# Nanobody substitutions against ribosomal protein eL30

The target is the large ribosomal subunit protein eL30 from unclassified Candidatus Altiarchaeales.

Target sequence: MKELKQKLGTAVKTGKLAIGSKNVIKLLLNGTSKMIILSVNCPKDLKEKIVYYCRLAEVPCHTAKSSGMEIGAACGKPFNISALAVIQEGDSTILDLAR

Starting nanobody, numbered sequentially along the chain: EVQLVESGGGLVQTGGSLRLSCTASGSISSFVLMGWYRQVPGTQYELVAGIFMGGNTKYEDSVKGRFTISRDNAKNTLYLQMNSLKPEDTGMYYCAGPSESDPRKSWGQGTQVTVSS

Predicted structure:
Amino acid sequence: MKELKQKLGTAVKTGKLAIGSKNVIKLLLNGTSKMIILSVNCPKDLKEKIVYYCRLAEVPCHTAKSSGMEIGAACGKPFNISALAVIQEGDSTILDLAR
Amino acid sequence: EVQLVESGGGLVQTGGSLRLSCTASGSISSFVLMGWYRQVPGTQYELVAGIFMGGNTKYEDSVKGRFTISRDNAKNTLYLQMNSLKPEDTGMYYCAGPSESDPRKSWGQGTQVTVSS
């Protein structure tokens, strides 16, 4: 969790993220995301749908140990984030989570 | 079930060019990621060049700047323009892609590209 929070904070400051399931799917269909991150409490149907599109687009999908509220806070947002896309990692090492 | 047929392979000298074609029996506009794959040791296939439903492309690092993928949705055809060919580009090239409605990749039979030194 602390490691993820640091990576997300750096990615928000120096990179580019997209937040929300609709944006995530749109970016997968357009080939503009490097990685998808899901919260541990992402609803089952939403998780299955996003994992499906990640397979089709050949984009890594990481399910975090953190809740959507914790991920929201790490991104500087006061709301739950079930899914986000990494468009540009910036100075962060967030893409290491794909391994 | 969409059938894919590759063509355009052949023997070419280093520095030469080839244009591969992949013709589909049906619409390719709904393929999420359609592309050209090359077999790597151990029976694994790696994407050489791909084009997404939204139109963006991606390339293996070793071919960037030399290969160009394109498609013609009206003709249901995917192309790979291969320039500045090197001996390490030699291999069997396959056209493949899953559709939004069918996650199984459709695969062609392959077309051989051989680059002589």

All structures and binding changes here come from computer predictions, not measurements.

## 1. K58D

Problem: The starting nanobody is the first reference. If the K58D mutant were built, would it beat the reference at binding the target?

Solution: Probably not; it is predicted to fall far short. The binder's Lys58, in CDR2, only grazes the target's Ala57 and Glu58, yet the mutant has no reliable docked structure. Reversing the charge may replace a weak attraction to that glutamate with repulsion.

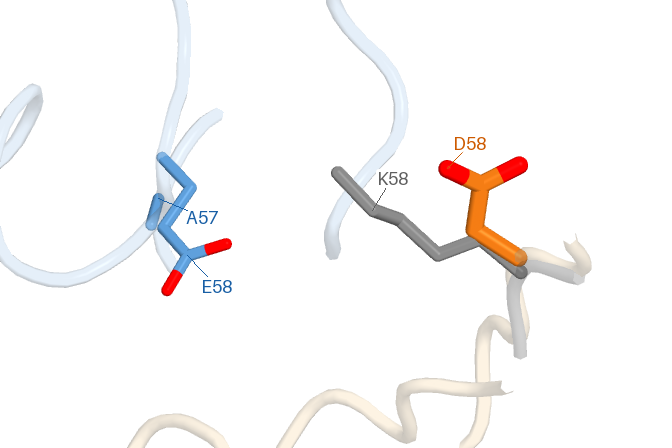
K58D laid onto the reference pose near the target's Ala57 and Glu58, with the old side chain gray, the new one orange and target residues blue. Here and below, any dashes link polar atoms that lie close in one sampled model; only those that persist from model to model count as bonds in the text.

## 2. N56D

Problem: Does N56D, in CDR2, reduce the binder's affinity for the target?

Solution: Yes, predicted affinity drops sharply. The binder's Asn56 hydrogen-bonds to the backbone of the target's Asn30, while the mutant cannot be placed with confidence. Aspartate has nearly the same shape, so its negative charge may be the difficulty, particularly close to backbone carbonyl oxygens.

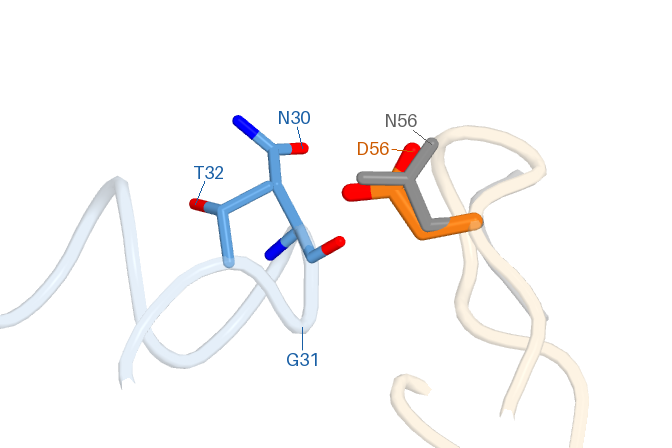
N56D laid onto the reference pose, with the target's Asn30, Gly31 and Thr32.

## 3. M53I

Problem: Is binding to the target preserved in the CDR2 mutant M53I?

Solution: No, it is predicted to be reduced. The binder's Met53 makes only glancing contact with the target's Leu29, and the isoleucine mutant's placement is uncertain. So light a contact does not explain the loss, though branching next to the backbone might disturb the loop.

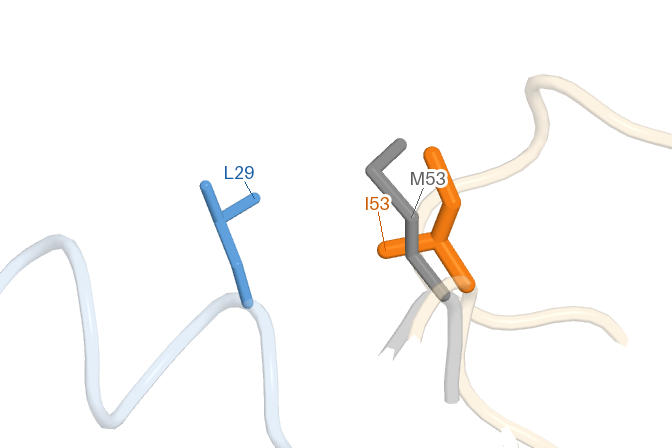
M53I beside the target's Leu29.

## 4. V32S

Problem: Does V32S, in CDR1, do anything to binding at all?

Solution: Yes, it greatly weakens modelled binding. The binder's Val32 rests against the target's Leu29, Leu56 and Ala57, a nonpolar patch formed by helical residues. With serine, no convincing complex emerges. A small polar side chain probably covers this patch poorly.

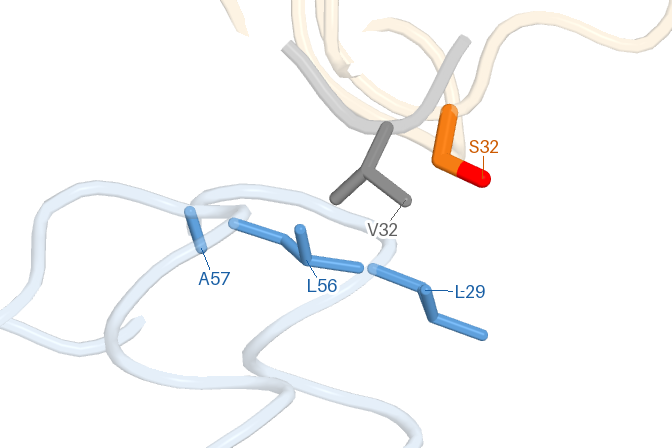
V32S laid onto the reference pose, with the target's Leu29, Leu56 and Ala57.

## 5. P98I

Problem: If the CDR3 mutant P98I were built, would it bind the target better than the reference?

Solution: Probably not; it is expected to do far worse. The binder's Pro98 lies against the target's Leu56, and the mutant gives no dependable binding arrangement. Isoleucine keeps the nonpolar character, but may be too bulky for the space.

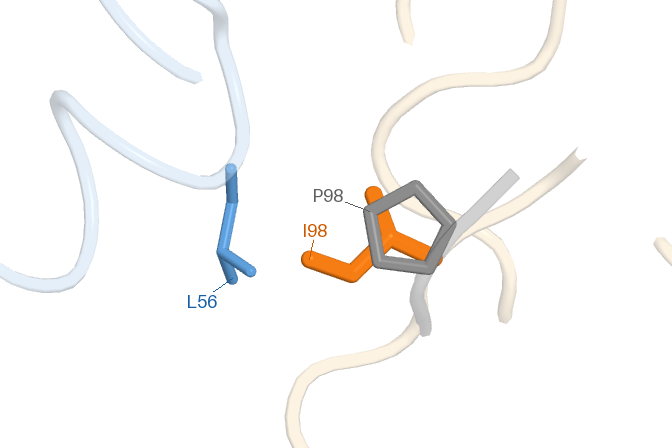
P98I laid onto the reference pose beside the target's Leu56.

## 6. G54K

Problem: Does G54K, in CDR2, reduce the binder's affinity for the target?

Solution: Yes, computed affinity falls steeply. The binder's Gly54 forms a main-chain hydrogen bond with the backbone of the target's Leu29, whereas the mutant has no trustworthy pose. Lysine may be penalized for bringing a charge up to that nonpolar residue.

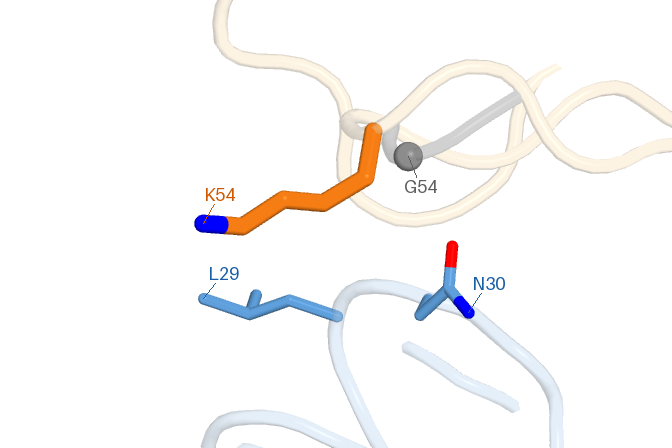
G54K with the target's Leu29 and Asn30.

## 7. S101T

Problem: Is binding to the target preserved in the CDR3 mutant S101T?

Solution: Yes, in the prediction it is essentially preserved. Serine and threonine at binder position 101 both just brush the target's Tyr52, so the extra methyl group seems to find little to do. The reference keeps serine.

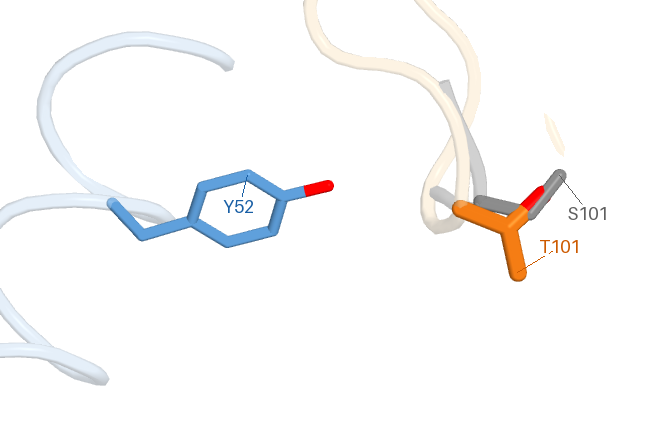
S101T beside the target's Tyr52.

## 8. P103I

Problem: Does P103I, in CDR3, do anything to binding at all?

Solution: Yes, it weakens predicted binding. The binder's Pro103 nestles against the target's Tyr52 and Arg55, while isoleucine holds no consistent contact. Proline rings often pair well with aromatic rings, and this reference may depend partly on that pairing. None of the substitutions so far is carried forward.

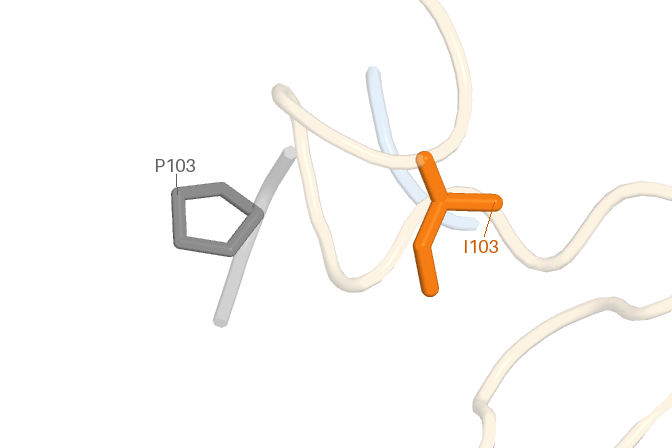
P103I with the old binder laid onto the new pose, and no target residue close enough to draw.

## 9. G54L

Problem: If the CDR2 mutant G54L were built, would it beat the reference at binding the target?

Solution: Most likely, yes, according to the prediction. The binder's Leu54 keeps glycine's backbone hydrogen bond to the target's Leu29 and adds side-chain packing against Leu29 and Asn30. Its neighbors engage too: Met53 gains a main-chain hydrogen bond with Leu29, and Asn56 gains a backbone hydrogen bond and packing with Asn30.

There is evidently room for a side chain in the model, which suggests that lysine's problem is its chemistry more than its bulk. G54L becomes the reference.

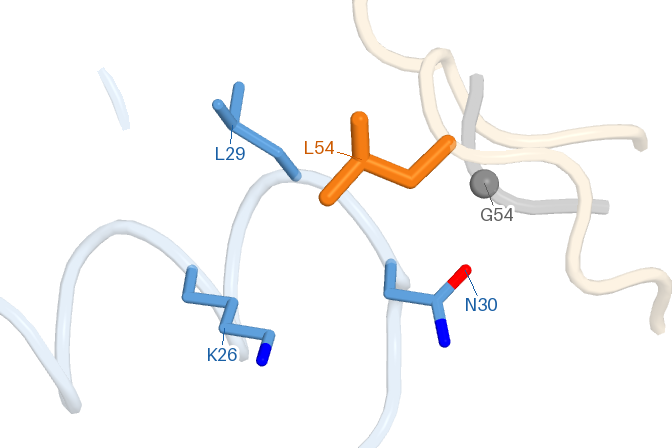
G54L with the target's Lys26, Leu29 and Asn30.

## 10. P98L

Problem: Does P98L, in CDR3, reduce the binder's affinity for the target?

Solution: Yes, modelled affinity decreases. Leucine at binder position 98 meets the target's Leu56 just as proline does, so the contacts alone do not explain the result. Like isoleucine, it may be larger than the site comfortably allows. The reference is unchanged.

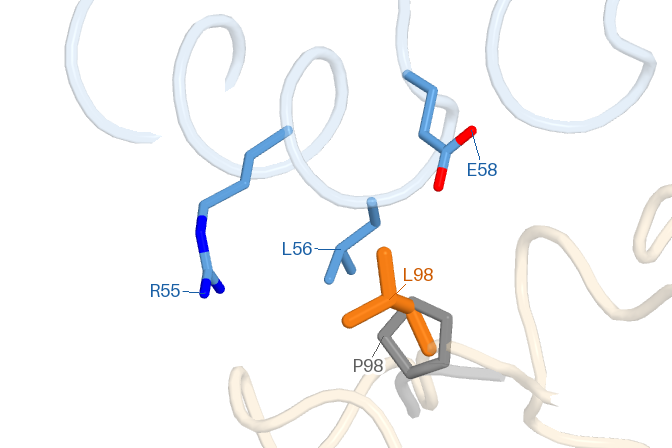
P98L with the target's Arg55, Leu56 and Glu58.

## 11. F52N

Problem: Is binding to the target preserved in the CDR2 mutant F52N?

Solution: No, it is predicted to be greatly reduced. The binder's Phe52 spans the target's Asn30, Gly31 and Ala57, and the mutant yields no credible complex. Glycine and alanine leave a shallow surface that a flat ring can cover, and the smaller, polar asparagine probably cannot do the same.

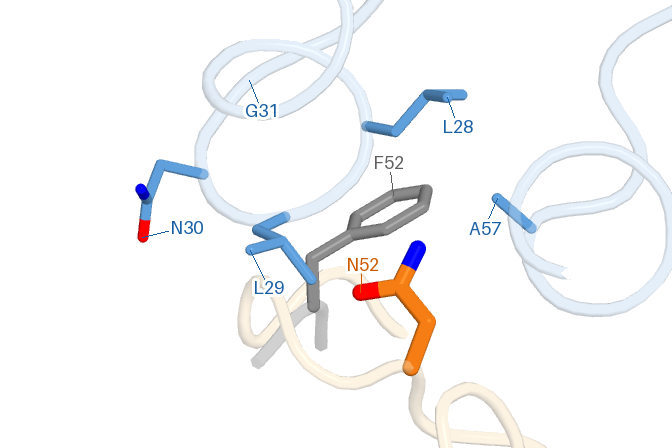
F52N with the target's Leu28, Leu29, Asn30, Gly31 and Ala57.

## 12. V32N

Problem: Does V32N, in CDR1, do anything to binding at all?

Solution: Yes, it severely weakens computed binding. In the current reference, the binder's Val32 touches the target's Tyr53 as well as Leu29, Leu56 and Ala57. Asparagine, like serine, leaves the docking uncertain. Two polar residues of different sizes both fare badly, which points to a need for nonpolar character here.

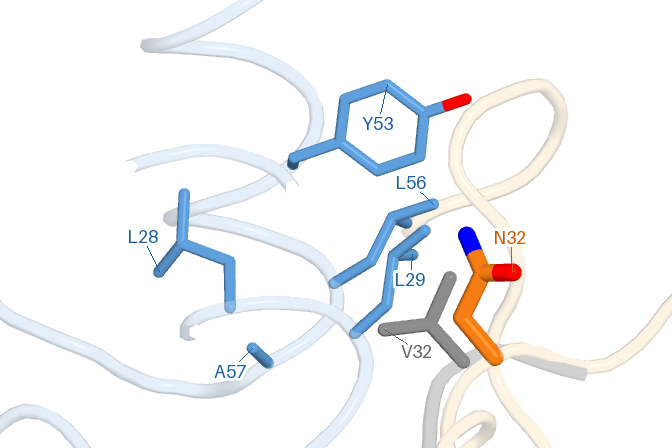
V32N laid onto the reference pose, with the target's Leu28, Leu29, Tyr53, Leu56 and Ala57.

## 13. N56G

Problem: If the CDR2 mutant N56G were built, would it outdo the reference at binding the target?

Solution: Most likely, yes; predicted binding improves. The binder's Asn56 packs against the target's Asn30 and hydrogen-bonds to it through both side chain and backbone. Glycine retains only the bond made by its own backbone.

Lost contacts do not explain a gain, but glycine's flexibility may let the loop settle with less strain. The result also suggests that N56D suffers from its added charge more than from a missing amide. The reference now carries G54L/N56G.

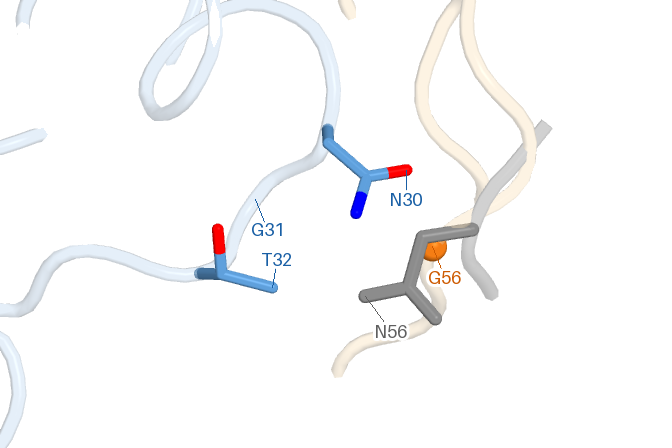
N56G with the target's Asn30, Gly31 and Thr32.

## 14. L33M

Problem: Does L33M, in CDR1, reduce the binder's affinity for the target?

Solution: Yes, a large decrease is predicted. The binder's Leu33 sits against the target's Ala57 and Glu58, while methionine reaches only Glu58. Both side chains are nonpolar, so shape may be what matters: the branched leucine could fill this spot better than a slender, flexible chain.

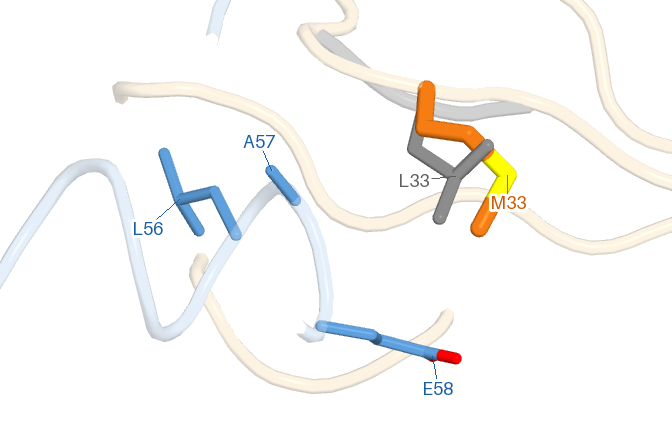
L33M with the target's Leu56, Ala57 and Glu58.

## 15. P103L

Problem: Is binding to the target preserved in the CDR3 mutant P103L?

Solution: Yes, modelled binding is about the same. The binder's Pro103 leans on the target's Tyr52, and leucine keeps no lasting contact. Isoleucine also loses contact but fares worse, so contacts do not explain the difference. Either the side chain's shape or the two intervening CDR2 substitutions could be responsible. Proline stays in the reference.

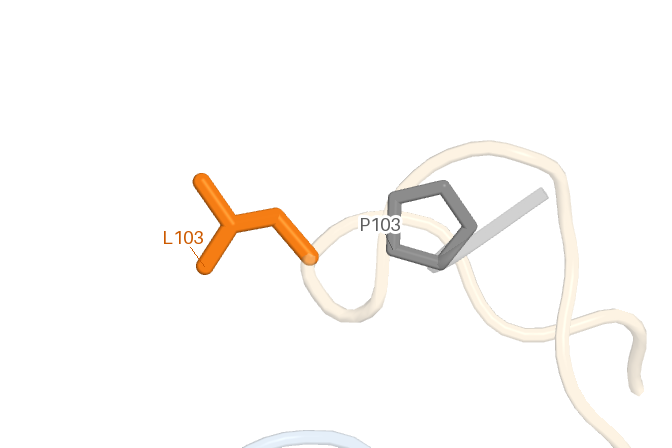
P103L with the old binder laid onto the new pose, and no target residue near enough to draw.

## 16. P98V

Problem: Does P98V, in CDR3, do anything to binding at all?

Solution: Yes, it strengthens predicted binding. Valine at binder position 98 keeps proline's packing against the target's Leu56. Elsewhere, the binder's Leu33 loses its contact with the target's Ala57, so that loss alone is unlikely to account for L33M.

No new contact explains the gain. Valine is closer to proline in size than leucine or isoleucine and may simply fit better, although each is tried on a different reference. The reference becomes G54L/N56G/P98V.

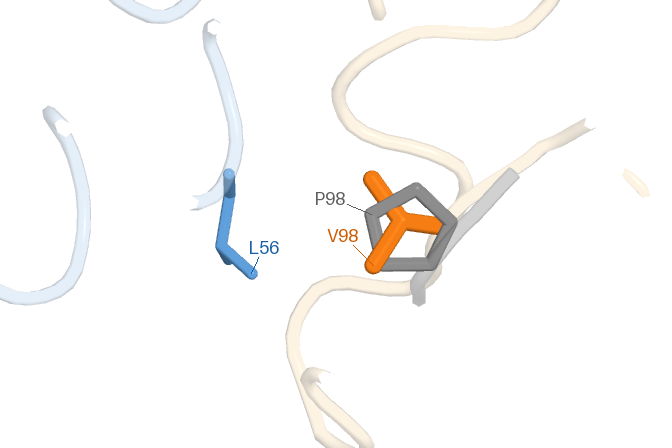
P98V beside the target's Leu56.

## 17. G56K

Problem: If the CDR2 mutant G56K were built, would it beat the reference at binding the target?

Solution: Probably not; it is predicted to lag far behind. The binder's Lys56 packs against the target's Asn30 and Thr32 but lacks glycine's backbone hydrogen bond to Asn30. The binder's Leu54 also loses its main-chain bond with the target's Leu29, and Pro103 its contact with the target's Arg55. The long side chain seems to push the binder out of alignment.

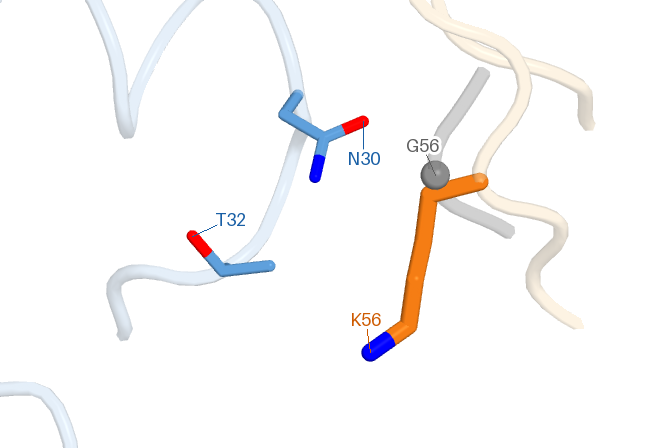
G56K with the target's Asn30 and Thr32.

## 18. G56Q

Problem: Does G56Q, in CDR2, reduce the binder's affinity for the target?

Solution: Yes, expected affinity falls a long way. The binder's Gly56 hydrogen-bonds through its backbone to the target's Asn30, whereas the glutamine mutant cannot be docked reliably. Glutamine is neutral, so charge cannot explain every loss at this position. Limited room seems to matter too, with asparagine tolerated and glycine preferred.

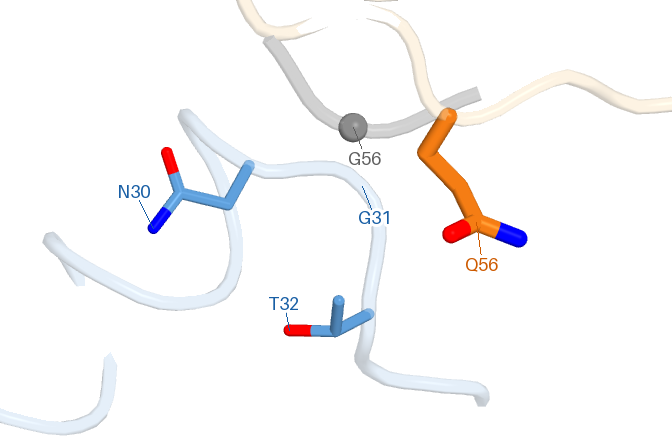
G56Q with the target's Asn30, Gly31 and Thr32.

## What the predictions favor

The best design is G54L/N56G/P98V, which has a confidently modelled interface and is predicted to bind far better than the starting nanobody.

Final sequence: EVQLVESGGGLVQTGGSLRLSCTASGSISSFVLMGWYRQVPGTQYELVAGIFMLGGTKYEDSVKGRFTISRDNAKNTLYLQMNSLKPEDTGMYYCAGVSESDPRKSWGQGTQVTVSS

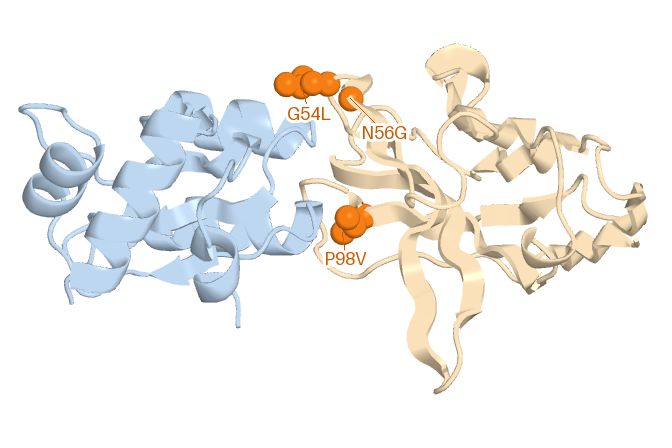
The whole final complex, with the target pale blue, the binder pale orange and side chains that differ from the start as orange spheres.

The predictions favor nonpolar cover for the target's Leu29, Leu56 and Ala57, with closely fitted shapes. On the binder, that means valine at 32, an aromatic ring at 52 and a compact valine at 98, with leucine at 33 against the target's Glu58.

They also favor a CDR2 backbone lying close along the target's Leu29 and Asn30. The binder's Met53, Leu54 and Gly56 all hydrogen-bond there through the main chain, with position 54 best served by a nonpolar side chain and 56 by none.

Polar contacts complete the modelled interface, though no mutant tests them directly. The binder's Tyr37 hydrogen-bonds to the target's Glu58, Lys105 forms a salt bridge with that same glutamate, and Glu100 hydrogen-bonds to the target's Tyr52 and Tyr53. The binder's Pro103 rests on the target's Tyr52 and Arg55 but appears less critical, since leucine is tolerated there.

On the binder, the predictions argue against small polar residues at 32 or 52, methionine at 33, isoleucine at 53 or 103, lysine at 54, aspartate at 56 or 58, long side chains at 56, and leucine or isoleucine at 98.